# Side-chain replacements in a minibinder against a DUF4440 protein

The target was a DUF4440 domain-containing protein from Micromonosporaceae.

Target sequence: MLLPRRGPERPSSAASCGALRKGPDMHDASPATLDDRVRAFLTTFSRDTDPAAVGETFADPFLLADATGARPVPRAAFLAALPGREHAFRDAGLGTPVLTRIDCQRLDETYVLARGDWDAPRTQGRKPVRLASSFLLHDDGDAFRVVLYLNHQGLPTA

Starting minibinder sequence: QFFLQFLFFFLIYAQMAGDDELEELFEDYMEEVDDRADEYGLNEEEVEYVQDWLREQYEKFVRERQ

This is the structural model for those sequences.
């Protein structure tokens, strides 16, 4: 759902009901900020994300990038890897990653450059694992879609 | 830290690999863990864990292709 349900929405209802207090401003919350939209979007990358829900958020194909370059990846290949990713996190003793920071910049009417940082807690009192990724997001006005996924810490050359 | 992203990328690339490419991918990742353990911040026990995990996943992919 793009927005909360419409507020009281009903000028005619106002005629027959009590007046709104802080009416439209209270019930008609300001549109989500870019930061809010990006934060909500990046939260979907927690380790327990349903592959079906994640699939609609990536282009097909999309670019997967790292220190060695970028290559097109079929969306299906990415989705098929998600269950294994969840198992690897669990086997390594990691809890659900927690988004700790975002940094985003609107590039034009249809593209947003976003970075997220996550901490994945570890068992036995060990220091959390820091994860970071960046995304080129296509914004169609309703939803974001990942066209490039850049992993800052994913491959051999740190 | 690196081994989590490392493992995830192995899974993604393994989905795309043909049979010969899959074996080469696996061998490359096994060697990489050994060669760069210090850069990844891995101690001996963690290297062994990562390599055992990689082998388990590789064998799973091989079984699924039969």
């Amino acid at each position: 759902m793009l927005l909360p349900r419409r507020g009281p929405e009903r000028p005619s209802s106002a005629a027959s009901c009590g007046a709104l207090r802080k009416g439209p401003d209270m019930h008609d919350a300001s549109p989500a900020t870019l930061d809010d939209r990006v934060r909500a979007f990046l939260t979907t990358f927690s380790r327990d994300t349903d592959p079906a829900a994640v699939g609609e958020t990536f282009a097909d194909p999309f670019l997967l990038a790292d220190a060695t370059g970028a290559r097109p990846v079929p969306r299906a290949a990415f989705l098929a890897a998600l269950p294994g990713r969840e198992h690897a996190f669990r086997d390594a003793g990691l809890g659900t990653p927690v988004l700790t920071r975002i940094d985003c910049q609107r590039l034009d009417e249809t593209y947003v450059l976003a970075r997220g940082d996550w901490d994945a807690p570890r068992t036995q009192g060990r220091k959390p694992v820091r994860l970071a990724s960046s995304f080129l997001l296509h914004d169609d006005g309703d939803a974001f879609r990942v066209v490039l996924y850049l992993n800052h810490q994913g491959l051999p050359t740190a | 830290q690196f081994f989590l992203q490392f493992l995830f990328f192995f899974l993604i690339y393994a989905q795309m690999a043909g049979d010969d490419e899959l074996e080469e991918l696996f061998e490359d990742y096994m060697e990489e863990v050994d060669d760069r353990a210090d850069e990844y911040g891995l101690n001996e026990e963690e290297v062994e864990y990562v390599q055992d995990w990689l082998r388990e996943q590789y064998e799973k992919f091989v079984r699924e292709r039969q």

All structures and binding effects described here were predicted by computation, and none was measured.

1. The first variant carried E32M in helix 2 of the starting binder, which had no reliable placement on the target and thus no assignable contacts. The modelled interface was essentially unchanged. Exchanging an acid for a hydrophobic side chain left the placement unresolved, and the starting design remained the current lead.

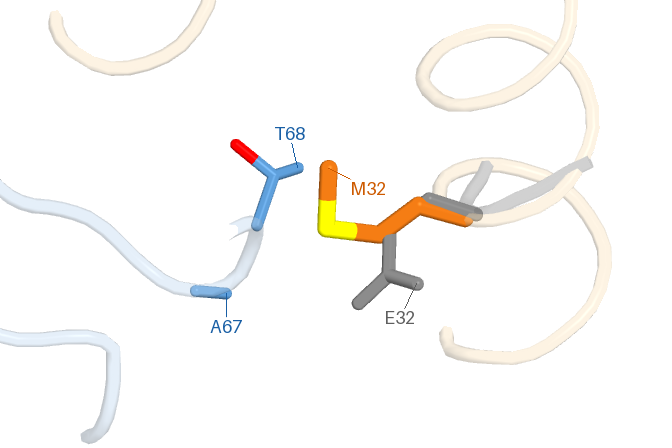
E32M near target A67 and T68, with the old binder laid onto the new pose, the old side chain gray, the new one orange and target residues blue. Dashes in these pictures mark polar contacts in a single prediction; the description keeps to bonds found in a majority of the models.

2. F2E put a carboxylate in helix 1, in place of a phenylalanine with no defined partner. The modelled interface deteriorated. Position 2 may prefer an uncharged side chain, but there were no dependable contacts to explain the result.

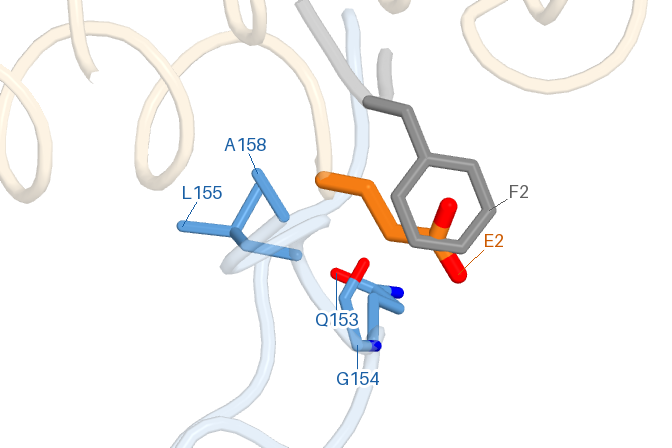
F2E beside target Q153, G154, L155 and A158.

3. F2Y added a hydroxyl to the same ring. This made little difference to the modelled interface. The binder still lacked a settled position, and F2 was retained.

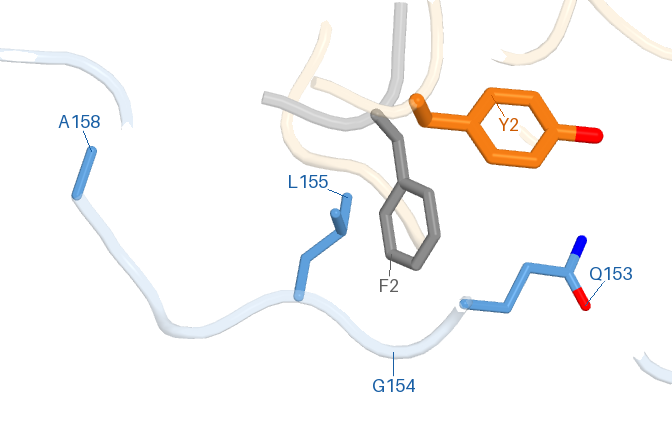
F2Y with target Q153, G154, L155 and A158.

4. Y13E/R36K replaced a tyrosine in helix 1 and an arginine in helix 2, neither with assignable contacts. The modelled interface stayed about level. No clear binding mode emerged, and neither replacement was kept.

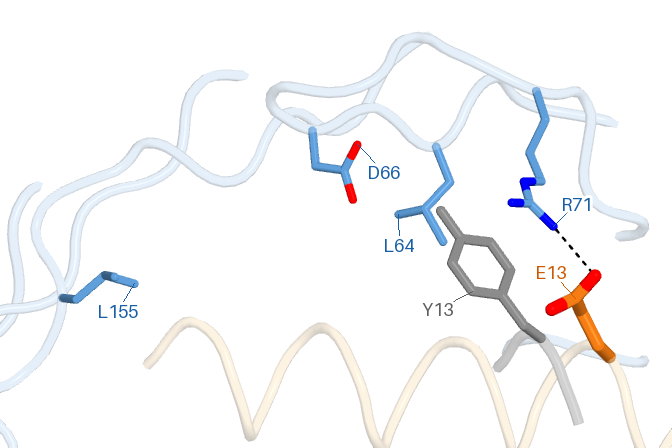
Y13E near target L64, D66, R71 and L155.

5. F2A/R36K combined the same lysine with removal of the ring at position 2. The modelled interface neither improved nor deteriorated appreciably. Placement remained uncertain, but the tolerance of alanine suggested that F2E had suffered more from its charge than from losing the ring.

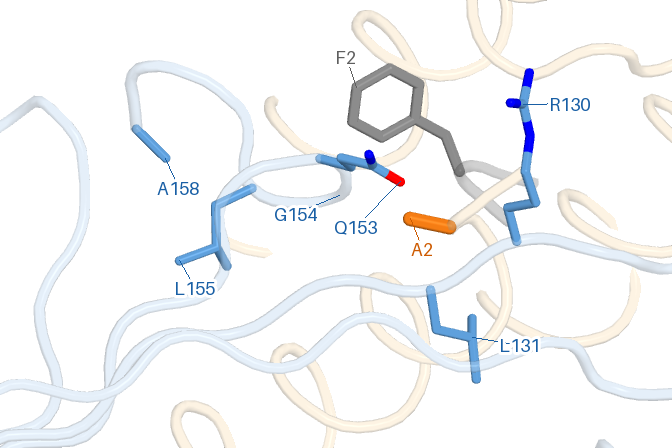
F2A near target R130, L131, Q153 and L155.

6. W53K exchanged a helix 3 tryptophan, also without defined partners, for lysine. The modelled interface improved, and the variant became the current lead. The binder now had a credible placement, with K53 forming a salt bridge to target D91. The charge pair probably helped to fix one orientation, although removal of the bulky indole may also have contributed.

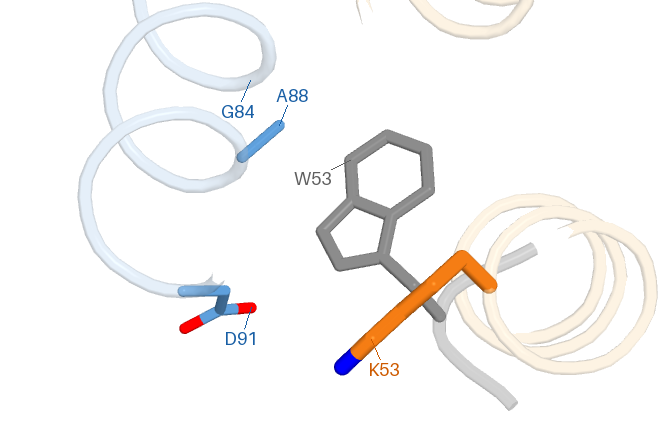
W53K with target G84, A88 and D91.

7. Q5M replaced a helix 1 glutamine that lay against N151, on a target strand. The modelled interface deteriorated, and the binder's placement became uncertain again. Methionine has a similar reach but no amide, which suggested that this site favored a polar partner.

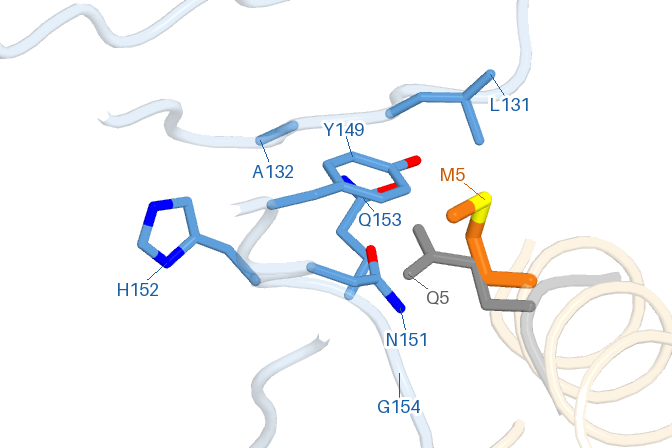
Q5M among target L131, Y149, N151, H152 and Q153.

8. Q5T/Q15M altered both the glutamine beside target N151 and another in helix 1 that rested on target A77 and A80. Relative to the current lead, the modelled interface deteriorated. No reliable binding mode remained. Threonine may have been too short to reach N151, but its effect could not be separated from that of Q15M.

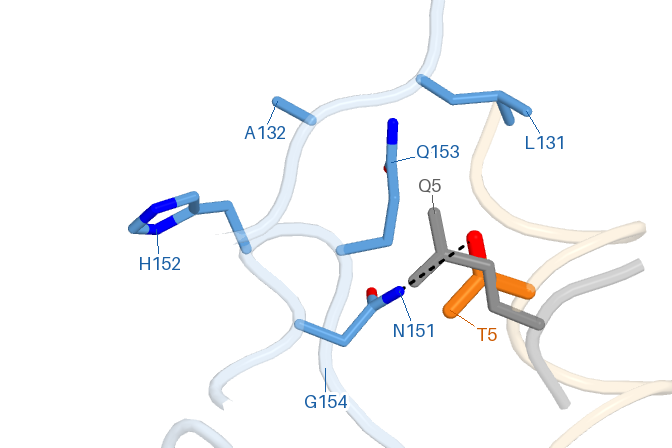
Q5T near target L131, A132, N151 and Q153.

9. Y13E, now made alone, removed a ring that contacted target L64 and R71. The modelled interface held steady, and Y13 stayed in the current lead. E13 formed a salt bridge with R71, while binder F9 lost contact with target N151. The new charge pair appeared to do no more than offset the lost packing.

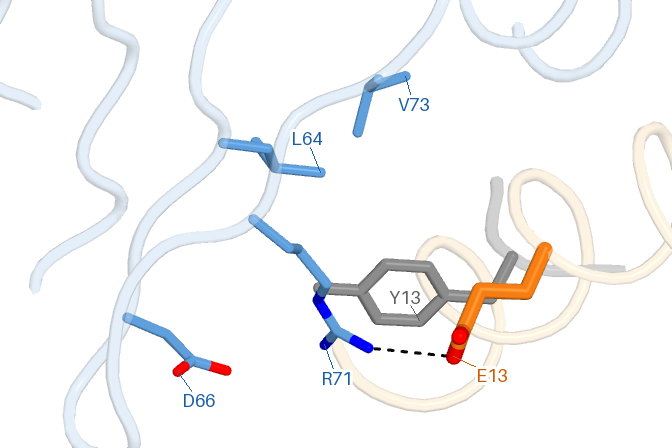
Y13E with target L64, D66, R71 and V73.

10. F9R replaced a helix 1 phenylalanine lying against the target strand residues L64, D66 and N151. An improvement in the modelled interface followed, and R9 joined K53 in the current lead. The arginine packed against D66, formed a salt bridge with it and hydrogen-bonded to target Q153. A guanidinium group presumably suited this acidic, polar patch better than a ring that could cover the carboxylate without satisfying it.

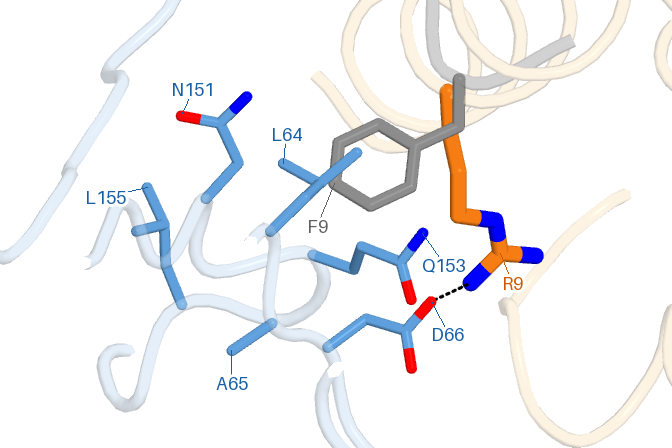
F9R among target L64, D66, N151 and Q153.

11. Q15Y put an aromatic ring where glutamine had met A77 and A80 on a target helix. The modelled interface was much as before, so Q15 was retained. Tyrosine kept those contacts and reached target A81, binder I12 gained target A77, and the hydrogen bond from binder Q5 moved from target N151 to the backbone of H152. The broader contact brought no evident net benefit.

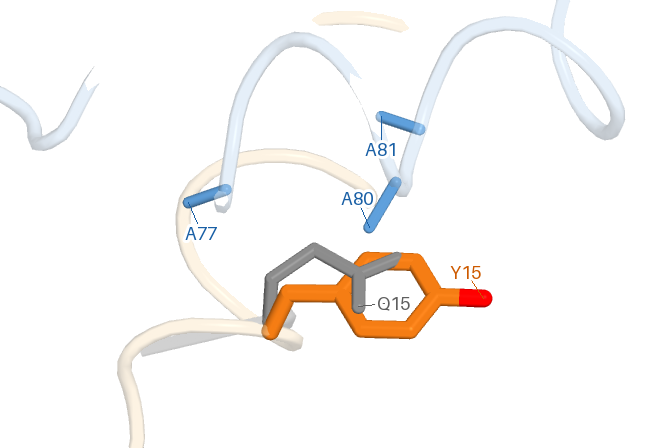
Q15Y beside target A77, A80 and A81.

12. Q5R/Y13R replaced the glutamine hydrogen-bonded to target N151 and the tyrosine against target L64 and R71. The modelled interface deteriorated sharply, and the binder could no longer be placed with confidence. Repulsion between R13 and target R71 would fit the earlier tolerance of glutamate there, but loss of the Q5 amide was also a plausible cause.

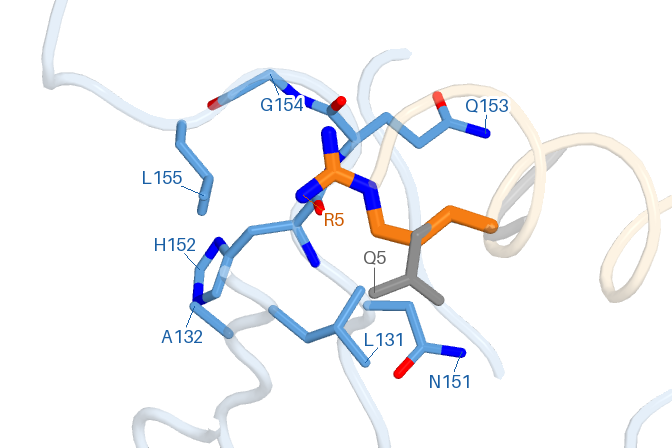
Q5R near target L131, N151, H152 and Q153, with the variant laid onto the earlier design's pose.

13. L11V shortened a helix 1 leucine that rested on target G84. Deterioration of the modelled interface was severe, leaving no defined binding mode. Glycine leaves a hollow in a helix surface, which leucine could probably reach and valine could not. The lower helix propensity of valine may have added to the cost.

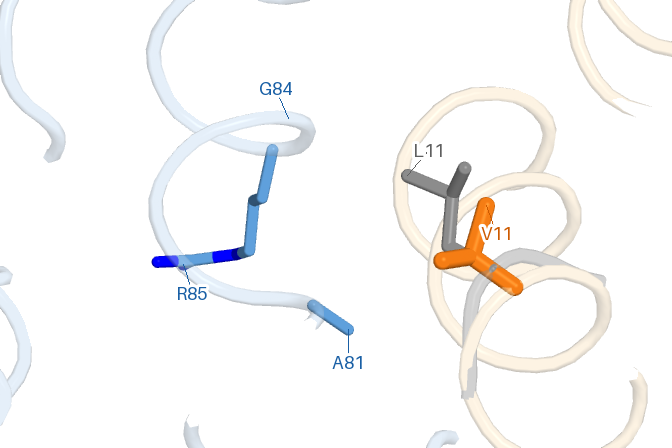
L11V with target A81, G84 and R85.

14. I12F enlarged a helix 1 residue nestled among target L64, V73, F78 and A81. The modelled interface deteriorated greatly. The binder lost its settled position, probably because this hydrophobic recess between strands and helix had no room for a rigid ring.

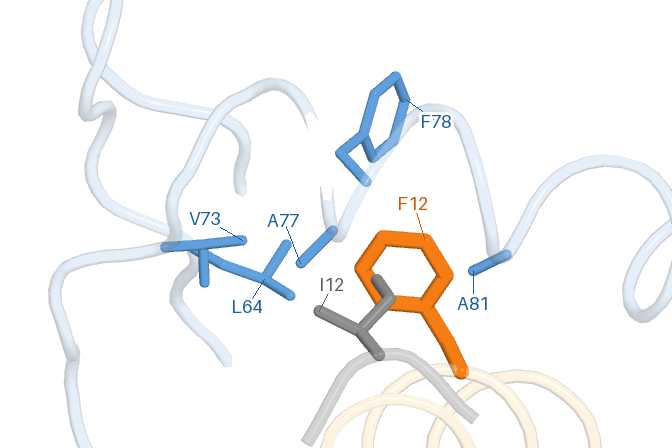
I12F among target L64, V73, A77, F78 and A81.

15. L4V/Y40Q changed a helix 1 leucine that contacted target A88, F89 and L94, and a helix 2 tyrosine with no persistent target contact. The modelled interface improved, and both replacements entered the current lead. V4 retained only F89, Q40 grazed target Q153 and L155, and binder Q1 gained contact with target V129. The smaller side chains may have let the binder settle more comfortably, but neither was tested alone.

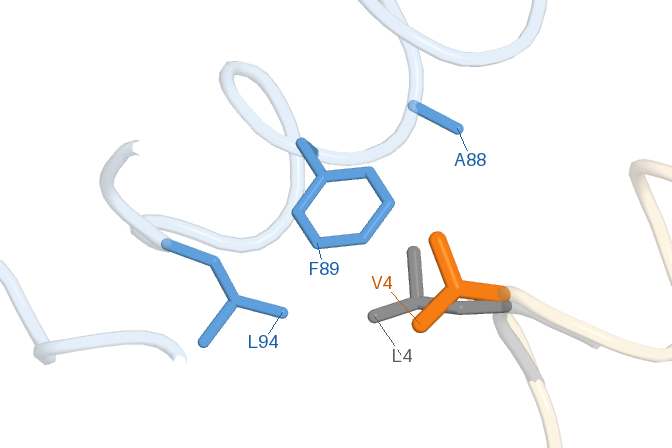
L4V beside target A88, F89 and L94.

16. Y49W replaced a helix 3 tyrosine that only brushed target D91 and A92. With tryptophan the modelled interface improved, and the replacement was carried forward. W49 packed against both residues, and binder R36 gained a hydrogen bond to target Q153. The larger indole apparently closed a gap that tyrosine had left.

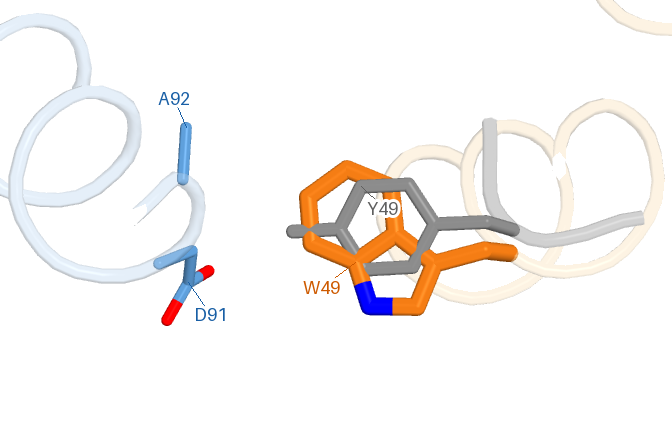
Y49W with target D91 and A92.

17. Q15K introduced a positive charge where glutamine touched target A77 and A80. The modelled interface deteriorated. Lysine touched the same residues, so the contacts did not explain the loss. Since neutral tyrosine had been tolerated, the cost may have come from holding an unpaired charge against nonpolar alanines.

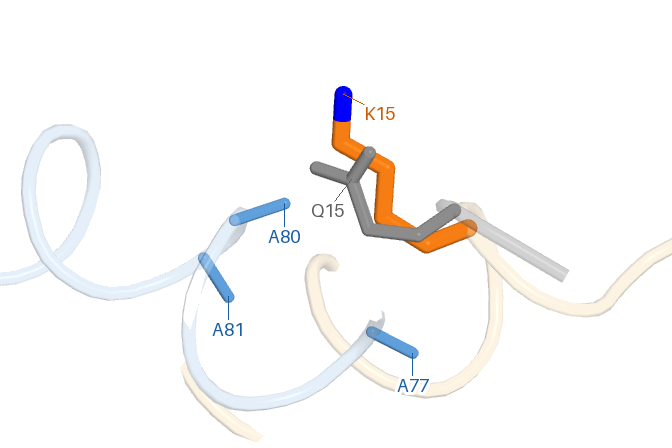
Q15K near target A77, A80 and A81.

The best design was variant 16, which carried L4V/F9R/Y40Q/Y49W/W53K. Its modelled interface was confidently defined and greatly improved over that of the starting design.

Final sequence: QFFVQFLFRFLIYAQMAGDDELEELFEDYMEEVDDRADEQGLNEEEVEWVQDKLREQYEKFVRERQ

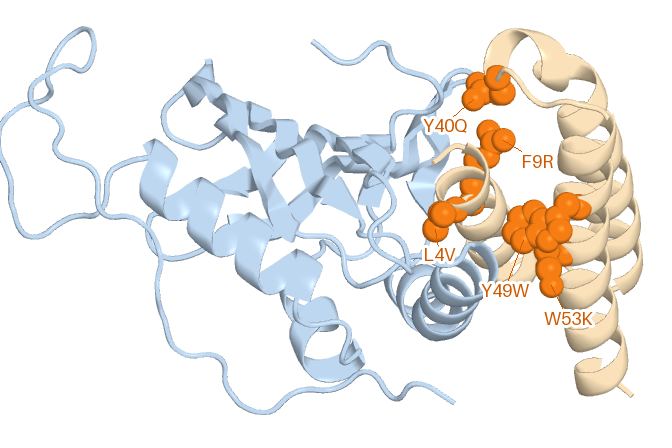
The whole final complex, with the target pale blue, the binder pale orange and the side chains that differ from the start as orange spheres.

For this target, the predictions favored a closely fitted hydrophobic face on binder helix 1. I12 filled the recess lined by target L64, V73, A77, F78 and A81, while L11 covered target A81 and G84. Beside them, binder F8 lay against target F78, A81, L82 and R85, although it was never varied, nor were the flanking F3 and M16. Valine sufficed at position 4 against target F89, at least in company with Y40Q.

Around that face, the predictions favored positive side chains at binder positions 9 and 53, opposite target D66 and D91, and a broad aromatic ring at position 49 against target D91 and A92. They also favored keeping glutamine at position 5 beside target N151. Position 13 accepted tyrosine or glutamate next to target R71, and position 15 accepted glutamine or tyrosine. The changes most strongly disfavored were shortening L11 to valine, enlarging I12 to phenylalanine and placing arginines at positions 5 and 13 together. Methionine at position 5, lysine at position 15, the Q5T/Q15M pair and, in the starting design, glutamate at position 2 were also predicted to be worth avoiding.